Antibody recognition of an ArnR1-like winged helix-turn-helix domain

The target is an ArnR1-like winged helix-turn-helix domain-containing protein from the archaeon Nitrosopumilus, or possibly one domain of it.

Target sequence: MYERSKHPRKGKYLNYEKIILEFLIKQEDDVTAVTIRIHTKISKSSFYEVLGRLRYYGYVDWIGEPQDWTSFVGITQKGKNYLKKFLLG

The binder is an antibody Fv, numbered sequentially along each chain.

Starting design: VH: EVQLLESGGGLVQPGGSLRLSCAASGLTVSTNPMTWVRQAPGKGLEWVSGISIEEGKTYYADSVKGRFTISRDNSKNTLYLQMNSLRAEDTAVYYCAKLSNPSLHIEYWGQGTLVTVSS VL: DIQMTQSPSSLSASVGDRVTITCRSSQGISKYLAWYQQKPEKAPQSLIYAASRLQSGVPSRFSGSGSGTDFTLTISNLQPEDFATYYCQQVHSTSFTFGGGTKVEIK

The predicted pose of the binder on its target:
Amino acid sequence: MYERSKHPRKGKYLNYEKIILEFLIKQEDDVTAVTIRIHTKISKSSFYEVLGRLRYYGYVDWIGEPQDWTSFVGITQKGKNYLKKFLLG
Amino acid sequence: EVQLLESGGGLVQPGGSLRLSCAASGLTVSTNPMTWVRQAPGKGLEWVSGISIEEGKTYYADSVKGRFTISRDNSKNTLYLQMNSLRAEDTAVYYCAKLSNPSLHIEYWGQGTLVTVSS
Amino acid sequence: DIQMTQSPSSLSASVGDRVTITCRSSQGISKYLAWYQQKPEKAPQSLIYAASRLQSGVPSRFSGSGSGTDFTLTISNLQPEDFATYYCQQVHSTSFTFGGGTKVEIK
Repeated sequence: MYERSKHPRKGKYLNYEKIILEFLIKQEDDVTAVTIRIHTKISKSSFYEVLGRLRYYGYVDWIGEPQDWTSFVGITQKGKNYLKKFLLG
Repeated sequence: EVQLLESGGGLVQPGGSLRLSCAASGLTVSTNPMTWVRQAPGKGLEWVSGISIEEGKTYYADSVKGRFTISRDNSKNTLYLQMNSLRAEDTAVYYCAKLSNPSLHIEYWGQGTLVTVSS
Repeated sequence: DIQMTQSPSSLSASVGDRVTITCRSSQGISKYLAWYQQKPEKAPQSLIYAASRLQSGVPSRFSGSGSGTDFTLTISNLQPEDFATYYCQQVHSTSFTFGGGTKVEIK
């Protein structure tokens, strides 16, 4: 489980959050985690770290083994609100 | 046009081994999740095994764990099912199938190949 | 494993009828359920995914509904080509279990 740090994050992680949430908000249904990673082209390690943070903050629902092709991810209402107010401006 | 063509079925004695092949055209086996589903004569569908695109992670129904191995040969665009220690209850038509990446439902089915395990 | 209980196991209907088939999972599977149609001597074909989404090319007289544990497939205005066996499948978790099937026969 990713633990929150008080150290500044790299700017690329904020960009990855936006990319993942923008992809998810366009989907009619939950999609597999691996589908998101392939579409967004984020490196495997960065992708799962950022997705785990999004789950921790409640911006996505993520069921199953994080790296399993059977895990489904959906954007939450909190994630939609976050994307619209913070990431899109 | 997507086509999945199974081969390698046949008659085998209990305790024997058999390897099924699934030649794919119109899709790339290495970039799509793939599965085997079987159907015993006159019975329903049973999921057998799956292989993900994530470095080839493999999954098995409890009924076949330790006896069956799913694999693929990317150079031949072919999916395999190695079946060892076969039992009479493994008698079925075996279907190769391609899953939808985002939804995991079966999009394309092969024609099936019959495996008969009998003394 | 998640058990999928499909009912009825068979039914008889006439062309034009409305037919409802149910599928119940032994635990919550959200909307991760698919429906397939299989005609005699043929491989199955996809009808519905994500509980309610029609596969491309499937007539709109087919519809799916449900979430959680209780799901239905409805065929309105049954046609001669719809006499077949229908299976549900959970795609929520390994072992991706199928229901036992429902055979729809001509009355």

The site spans target loop residues Glu28 to Thr32 and Gln67 to Thr70, helical residues Val34, Thr35, Arg37, Ile38 and Lys44, and strand residues Asp61, Ile63 and Phe72. All structures and all changes in binding described here are computed, not measured. Each step mutates the template, the best design so far, beginning with one that cannot be reliably placed on the target. Binder residues are labelled heavy-chain or light-chain; all others belong to the target.

Step 1. Heavy-chain Glu54→Asp leaves predicted binding essentially unchanged. This CDR-H2 mutation shortens the side chain and keeps its charge. Neither version settles into a dependable complex, so no contacts can be compared, and the template stays.

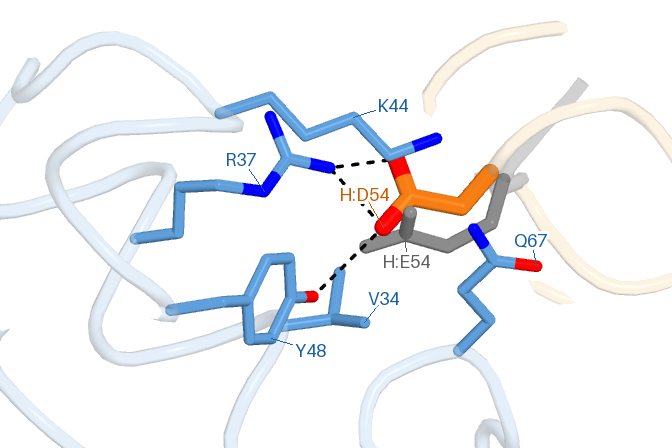
Heavy-chain Glu54→Asp with target Val34, Arg37, Lys44, Tyr48 and Gln67, showing the old side chain in gray, the new in orange and target residues in blue. In every panel, a dashed line is a polar contact in that particular model; the description keeps to bonds found in a majority of the models.

Step 2. Heavy-chain Gly50→Ser, compared with the template, produces equivalent predicted binding. Adding a small hydroxyl-bearing side chain to CDR-H2 leaves the binding mode unresolved, and the mutation is not kept.

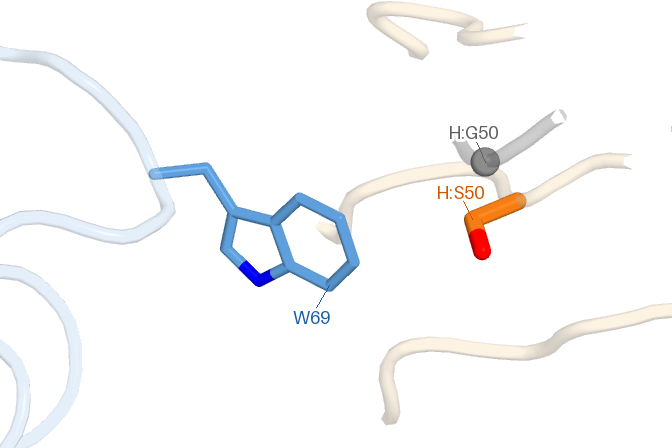
Heavy-chain Gly50→Ser with target Trp69.

Step 3. With heavy-chain Ser52→Val, the binder is expected to bind about as strongly as the template. The CDR-H2 valine rests against Trp69, whereas the serine version has no well-defined placement. This nonpolar contact brings no clear advantage, and serine stays.

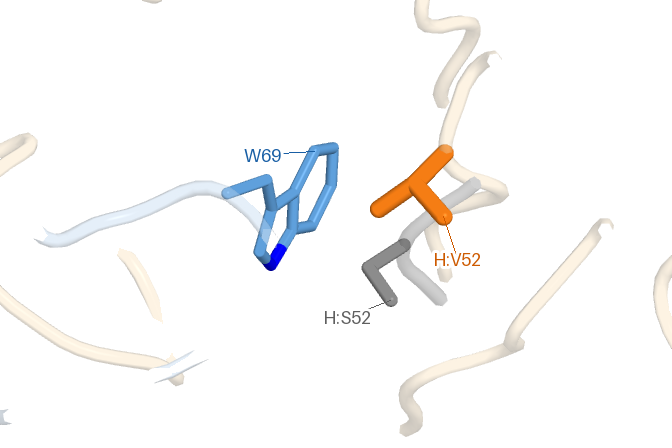
Heavy-chain Ser52→Val with target Trp69.

Step 4. Once light-chain Tyr32→Leu is made, the modelled interaction is strengthened. The previously uncertain complex now has a defined arrangement, with this CDR-L1 leucine against Phe72. A compact aliphatic group may fit beside that ring more readily than a long, hydroxyl-tipped tyrosine. This design becomes the template.

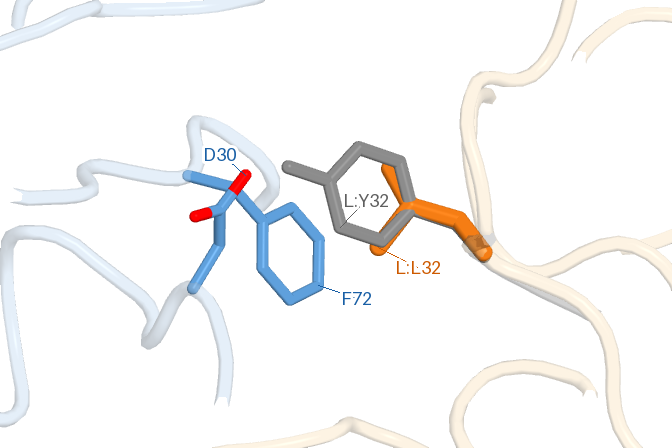
Light-chain Tyr32→Leu with target Asp30 and Phe72.

Step 5. Following light-chain Val91→Leu, predicted binding is greatly reduced. The CDR-L3 valine only grazes Phe72, yet with leucine the complex loses its defined arrangement. The position probably has little room for a longer side chain, and valine is retained.

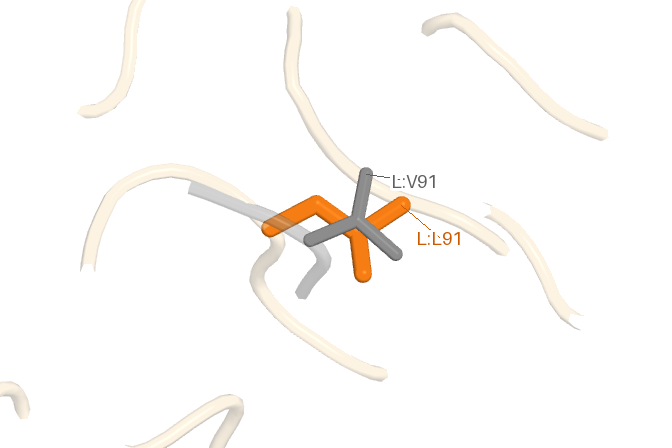
Light-chain Val91→Leu, with no target residue near enough to draw.

Step 6. The computed result of heavy-chain Asn101→Glu is poorer binding. This CDR-H3 residue keeps its backbone hydrogen bonds to Thr32 and Thr35, but asparagine's side-chain hydrogen bond to Thr35 gives way to simple contact. Heavy-chain Glu54 also leaves Val34. A carboxylate, which cannot donate a hydrogen bond, may be poorly compensated among these neutral residues. The template stays.

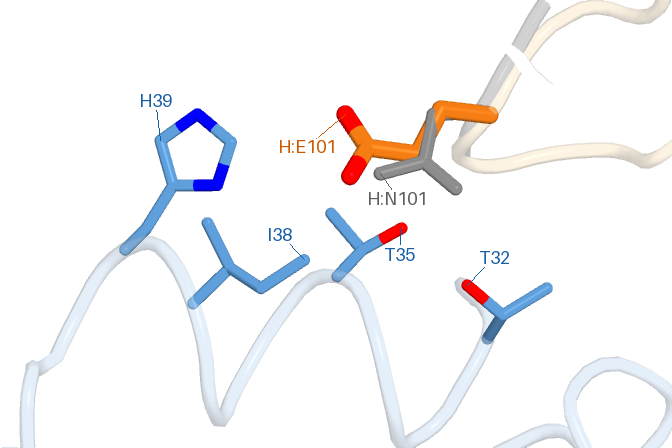
Heavy-chain Asn101→Glu with target Thr32, Thr35, Ile38 and His39.

Step 7. Light-chain Phe96→Val sharply weakens predicted binding. The CDR-L3 phenylalanine lies against Trp69 and Thr70, and without it the binder can no longer be reliably positioned. Valine presumably lacks the reach and broad surface to support this target loop, so phenylalanine remains.

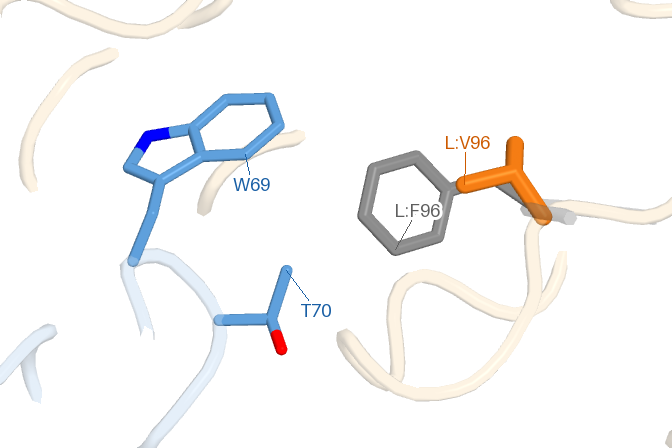
Light-chain Phe96→Val, overlaid on the template's pose, with target Trp69 and Thr70.

Step 8. Light-chain Ser30→Arg, compared with the template, produces much tighter predicted binding. Serine in CDR-L1 hardly reaches Ile63, whereas arginine lies against it and forms a salt bridge with Asp30. A long stem ending in a positive charge appears well matched to this nonpolar and acidic patch.

The interface also shifts elsewhere. Heavy-chain Trp47 meets Trp69, heavy-chain Tyr59 meets Asp68, and light-chain Thr94 hydrogen-bonds to Trp69, while heavy-chain Glu54 and Leu104 lose contact with Val34 and Trp69, respectively. This design becomes the template.

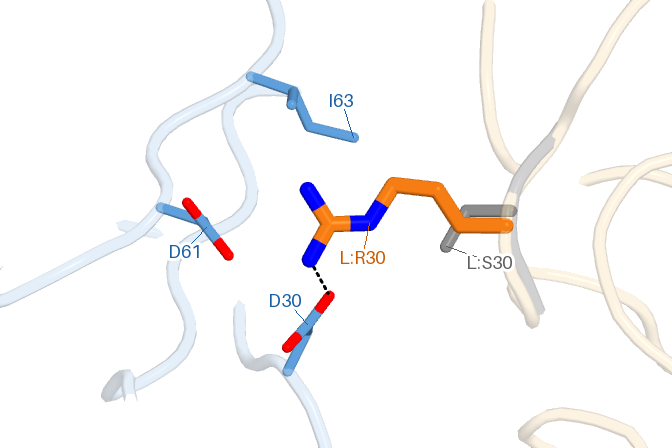
Light-chain Ser30→Arg with target Asp30, Asp61 and Ile63.

Step 9. With light-chain His92→Leu, the binder is expected to bind more weakly than the template. The CDR-L3 histidine skims Ile63 and Thr70. Leucine meets Ile63 more fully, light-chain Arg30 gains a salt bridge with Asp61, and heavy-chain Leu104 returns to Trp69. However, Trp69 loses heavy-chain Trp47 and its hydrogen bond with light-chain Thr94, which may outweigh those gains. Histidine stays.

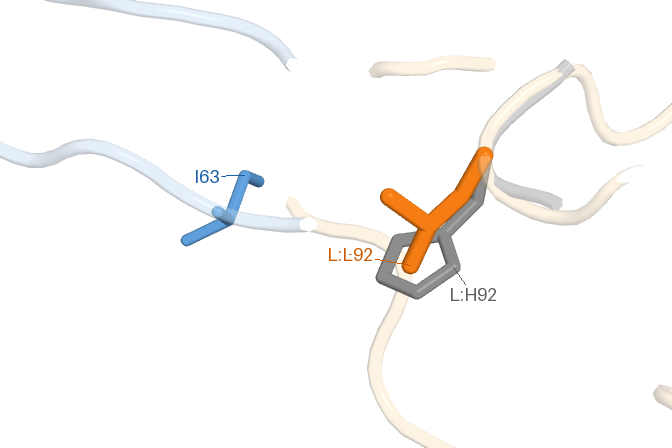
Light-chain His92→Leu with target Ile63.

Step 10. Once heavy-chain Leu99→Phe is made, the modelled interaction is severely undermined. Both side chains contact Trp69 from CDR-H3, but its other partners change: heavy-chain Tyr59 gains a hydrogen bond and heavy-chain Leu104 a contact, while heavy-chain Trp47 and light-chain Thr94 lose theirs. The larger ring probably disturbs how the tryptophan is seated, and leucine is kept.

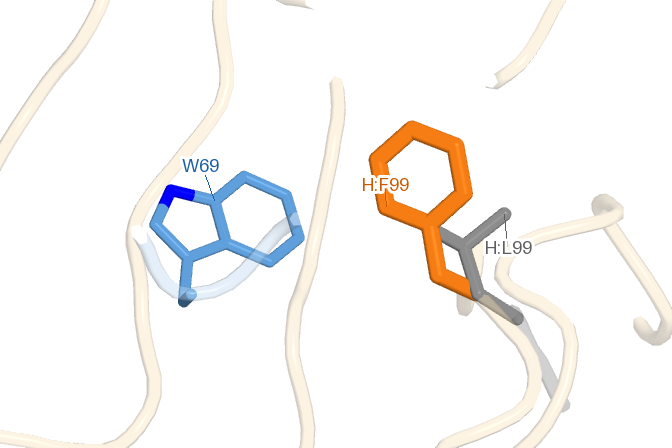
Heavy-chain Leu99→Phe with target Trp69.

Step 11. Following heavy-chain Ser52→Thr, predicted binding is reduced. Either residue touches Trp69, but with threonine the indole loses heavy-chain Trp47 and light-chain Thr94 and Phe96, gaining only heavy-chain Leu104. Branching may crowd the tryptophan in this template; the similarly shaped valine was neutral, but against a design with no settled binding mode. Serine remains.

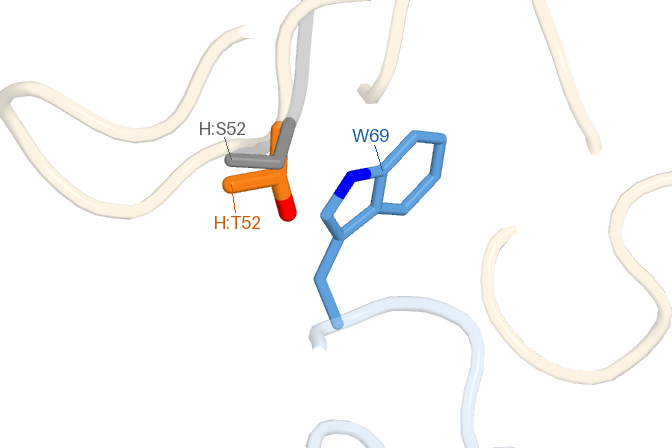
Heavy-chain Ser52→Thr with target Trp69.

Step 12. The computed result of light-chain Val91→Trp is far poorer binding. Tryptophan presses against Phe72, where valine only brushes Thr70 and Phe72, and the heavy-chain contacts rearrange. Heavy-chain Pro33 leaves Trp69, and heavy-chain Tyr59 trades its hydrogen bond to Asp68 for one to the Trp69 backbone. At Lys44, heavy-chain Glu54 replaces Glu55 as the salt-bridge partner, and the like-charged heavy-chain Lys57 draws close. As with leucine, excess bulk is the likely problem, and valine stays.

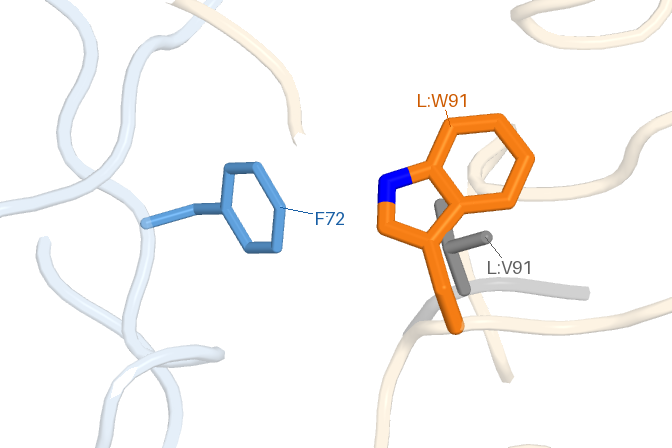
Light-chain Val91→Trp with target Phe72.

Step 13. Heavy-chain Lys57→Ser leaves predicted binding about the same. The CDR-H2 lysine has only a glancing contact with Gln67, and serine has no persistent partner, while heavy-chain Tyr59 gains a hydrogen bond to the Trp69 backbone. The lysine seems to contribute little here, and the template is unchanged.

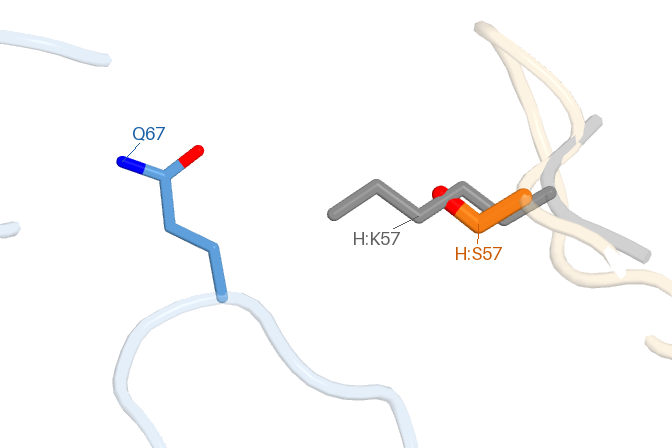
Heavy-chain Lys57→Ser with target Gln67.

Step 14. Heavy-chain Asn101→Gln, compared with the template, produces tighter predicted binding. The backbone hydrogen bonds to Thr32 and Thr35 persist, and the longer side chain adds a hydrogen bond to Thr32 and a contact with Val34, although heavy-chain Pro102 leaves Val31. Glutamate has similar length but fared worse in an earlier template, suggesting that the neutral amide matters as well as reach. This design becomes the template.

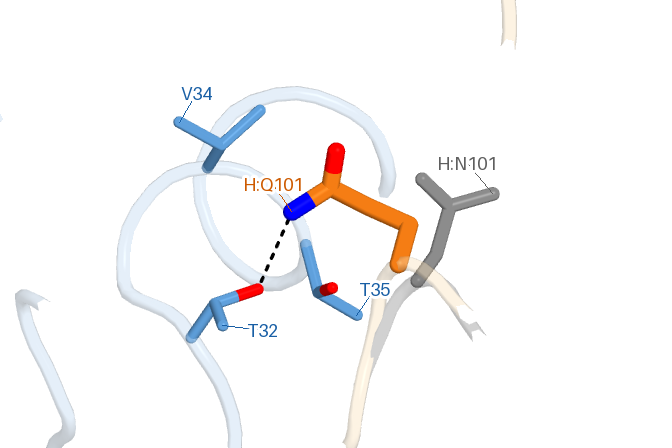
Heavy-chain Asn101→Gln with target Thr32, Val34 and Thr35.

Step 15. With light-chain Arg30→Tyr, the binder is expected to bind far more weakly than the template. Tyrosine preserves the contact with Ile63 but cannot replace arginine's salt bridges, here to both Asp30 and Asp61. Heavy-chain Trp47 and light-chain Phe96 also disengage from Trp69. Together with the serine comparison, this points to positive charge as the main asset at this position. Arginine is retained.

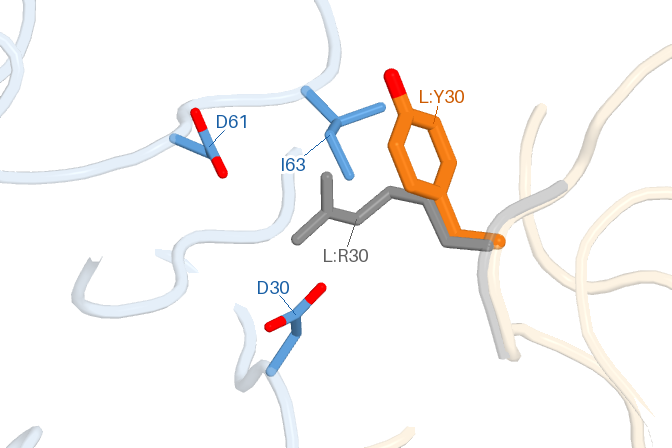
Light-chain Arg30→Tyr with target Asp30, Asp61 and Ile63.

Step 16. Once heavy-chain Pro102→Lys is made, the modelled interaction is preserved at about the template's level. Lysine keeps this CDR-H3 residue's main-chain hydrogen bond with the Thr32 backbone and its contact with Thr35, and adds a contact with Val31 and a hydrogen bond to Gln27. Greater flexibility may offset these additions, and proline stays.

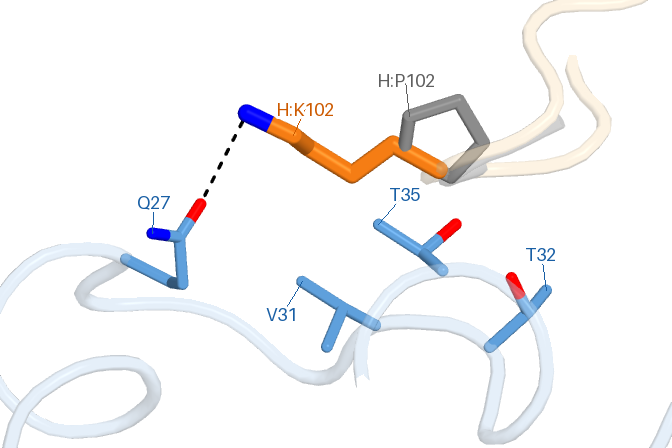
Heavy-chain Pro102→Lys with target Gln27, Val31, Thr32 and Thr35.

Step 17. Following heavy-chain Pro102→Trp, predicted binding is reduced. Tryptophan keeps the backbone hydrogen bond with Thr32 and spreads over Phe23, Gln27, Val31, Thr35 and His39. The contacts do not explain the decline, and the mutation is not kept.

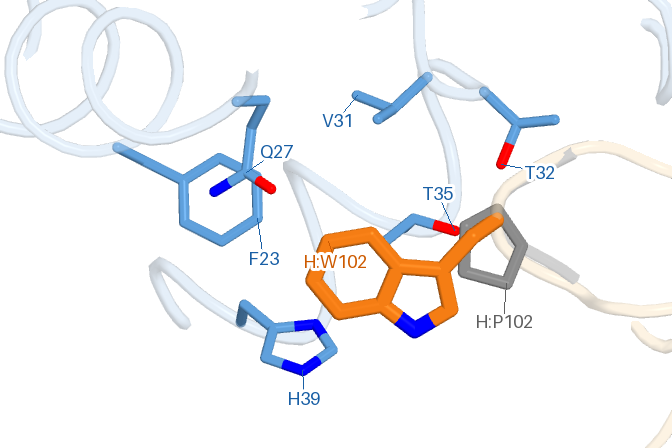
Heavy-chain Pro102→Trp with target Phe23, Gln27, Val31, Thr32, Thr35 and His39.

Step 18. The computed result of heavy-chain Ile53→Ser is largely unaffected binding. The CDR-H2 isoleucine rests on Val34, which serine scarcely reaches. This hydrophobic contact appears dispensable, but removing it offers no gain, so the template stands.

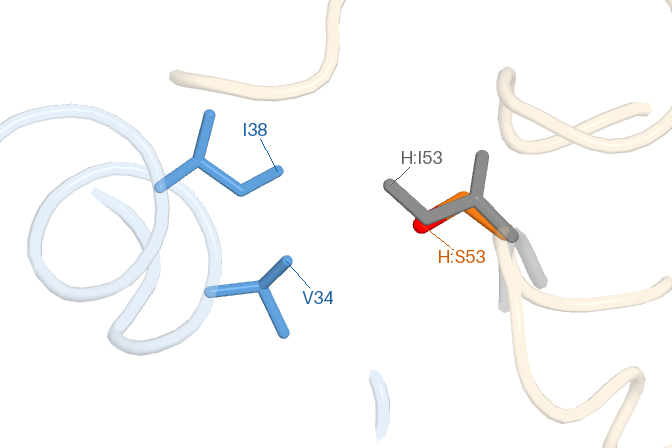
Heavy-chain Ile53→Ser with target Val34 and Ile38.

The best design carries light-chain Tyr32→Leu + light-chain Ser30→Arg + heavy-chain Asn101→Gln. It is predicted to bind far better than the starting design, with a confidently modelled interface.

Final design: VH: EVQLLESGGGLVQPGGSLRLSCAASGLTVSTNPMTWVRQAPGKGLEWVSGISIEEGKTYYADSVKGRFTISRDNSKNTLYLQMNSLRAEDTAVYYCAKLSQPSLHIEYWGQGTLVTVSS VL: DIQMTQSPSSLSASVGDRVTITCRSSQGIRKLLAWYQQKPEKAPQSLIYAASRLQSGVPSRFSGSGSGTDFTLTISNLQPEDFATYYCQQVHSTSFTFGGGTKVEIK

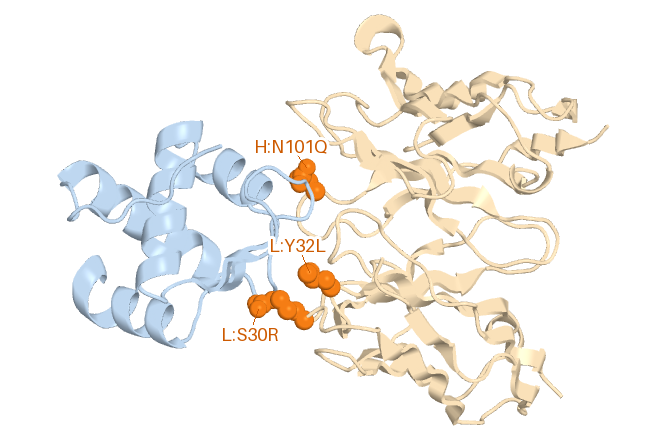
The whole final complex, with the target in pale blue, the binder in pale orange and side chains that differ from the start as orange spheres.

The predictions favor a close-fitting enclosure for Trp69, formed by heavy-chain Pro33, Trp47, Ser52, Tyr59, Leu99 and Leu104 with light-chain Thr94 and Phe96. The ring at light-chain 96 is best kept, and heavy-chain 52 and 99 left unenlarged. Beside Phe72, they favor leucine at light-chain 32 and a small residue such as valine at light-chain 91.

For polar recognition, the predictions favor arginine at light-chain 30, lying across Ile63 to reach Asp30 and Asp61. They also favor a long, neutral amide at heavy-chain 101, with CDR-H3 backbone hydrogen bonds to Thr32 and Thr35. Further modelled salt bridges join light-chain Arg53 to Glu28 and Asp29, and heavy-chain Glu54, Glu55 and Lys57 to Arg37, Lys44 and Asp68, respectively, though their individual value is not established.

Heavy-chain 53 and 57 tolerate serine, and heavy-chain 102 accepts lysine but not tryptophan without predicted loss. The predictions argue against losing the charge at light-chain 30, placing an acid at heavy-chain 101, and adding local contact, as with leucine at light-chain 92, at the expense of the fit around Trp69.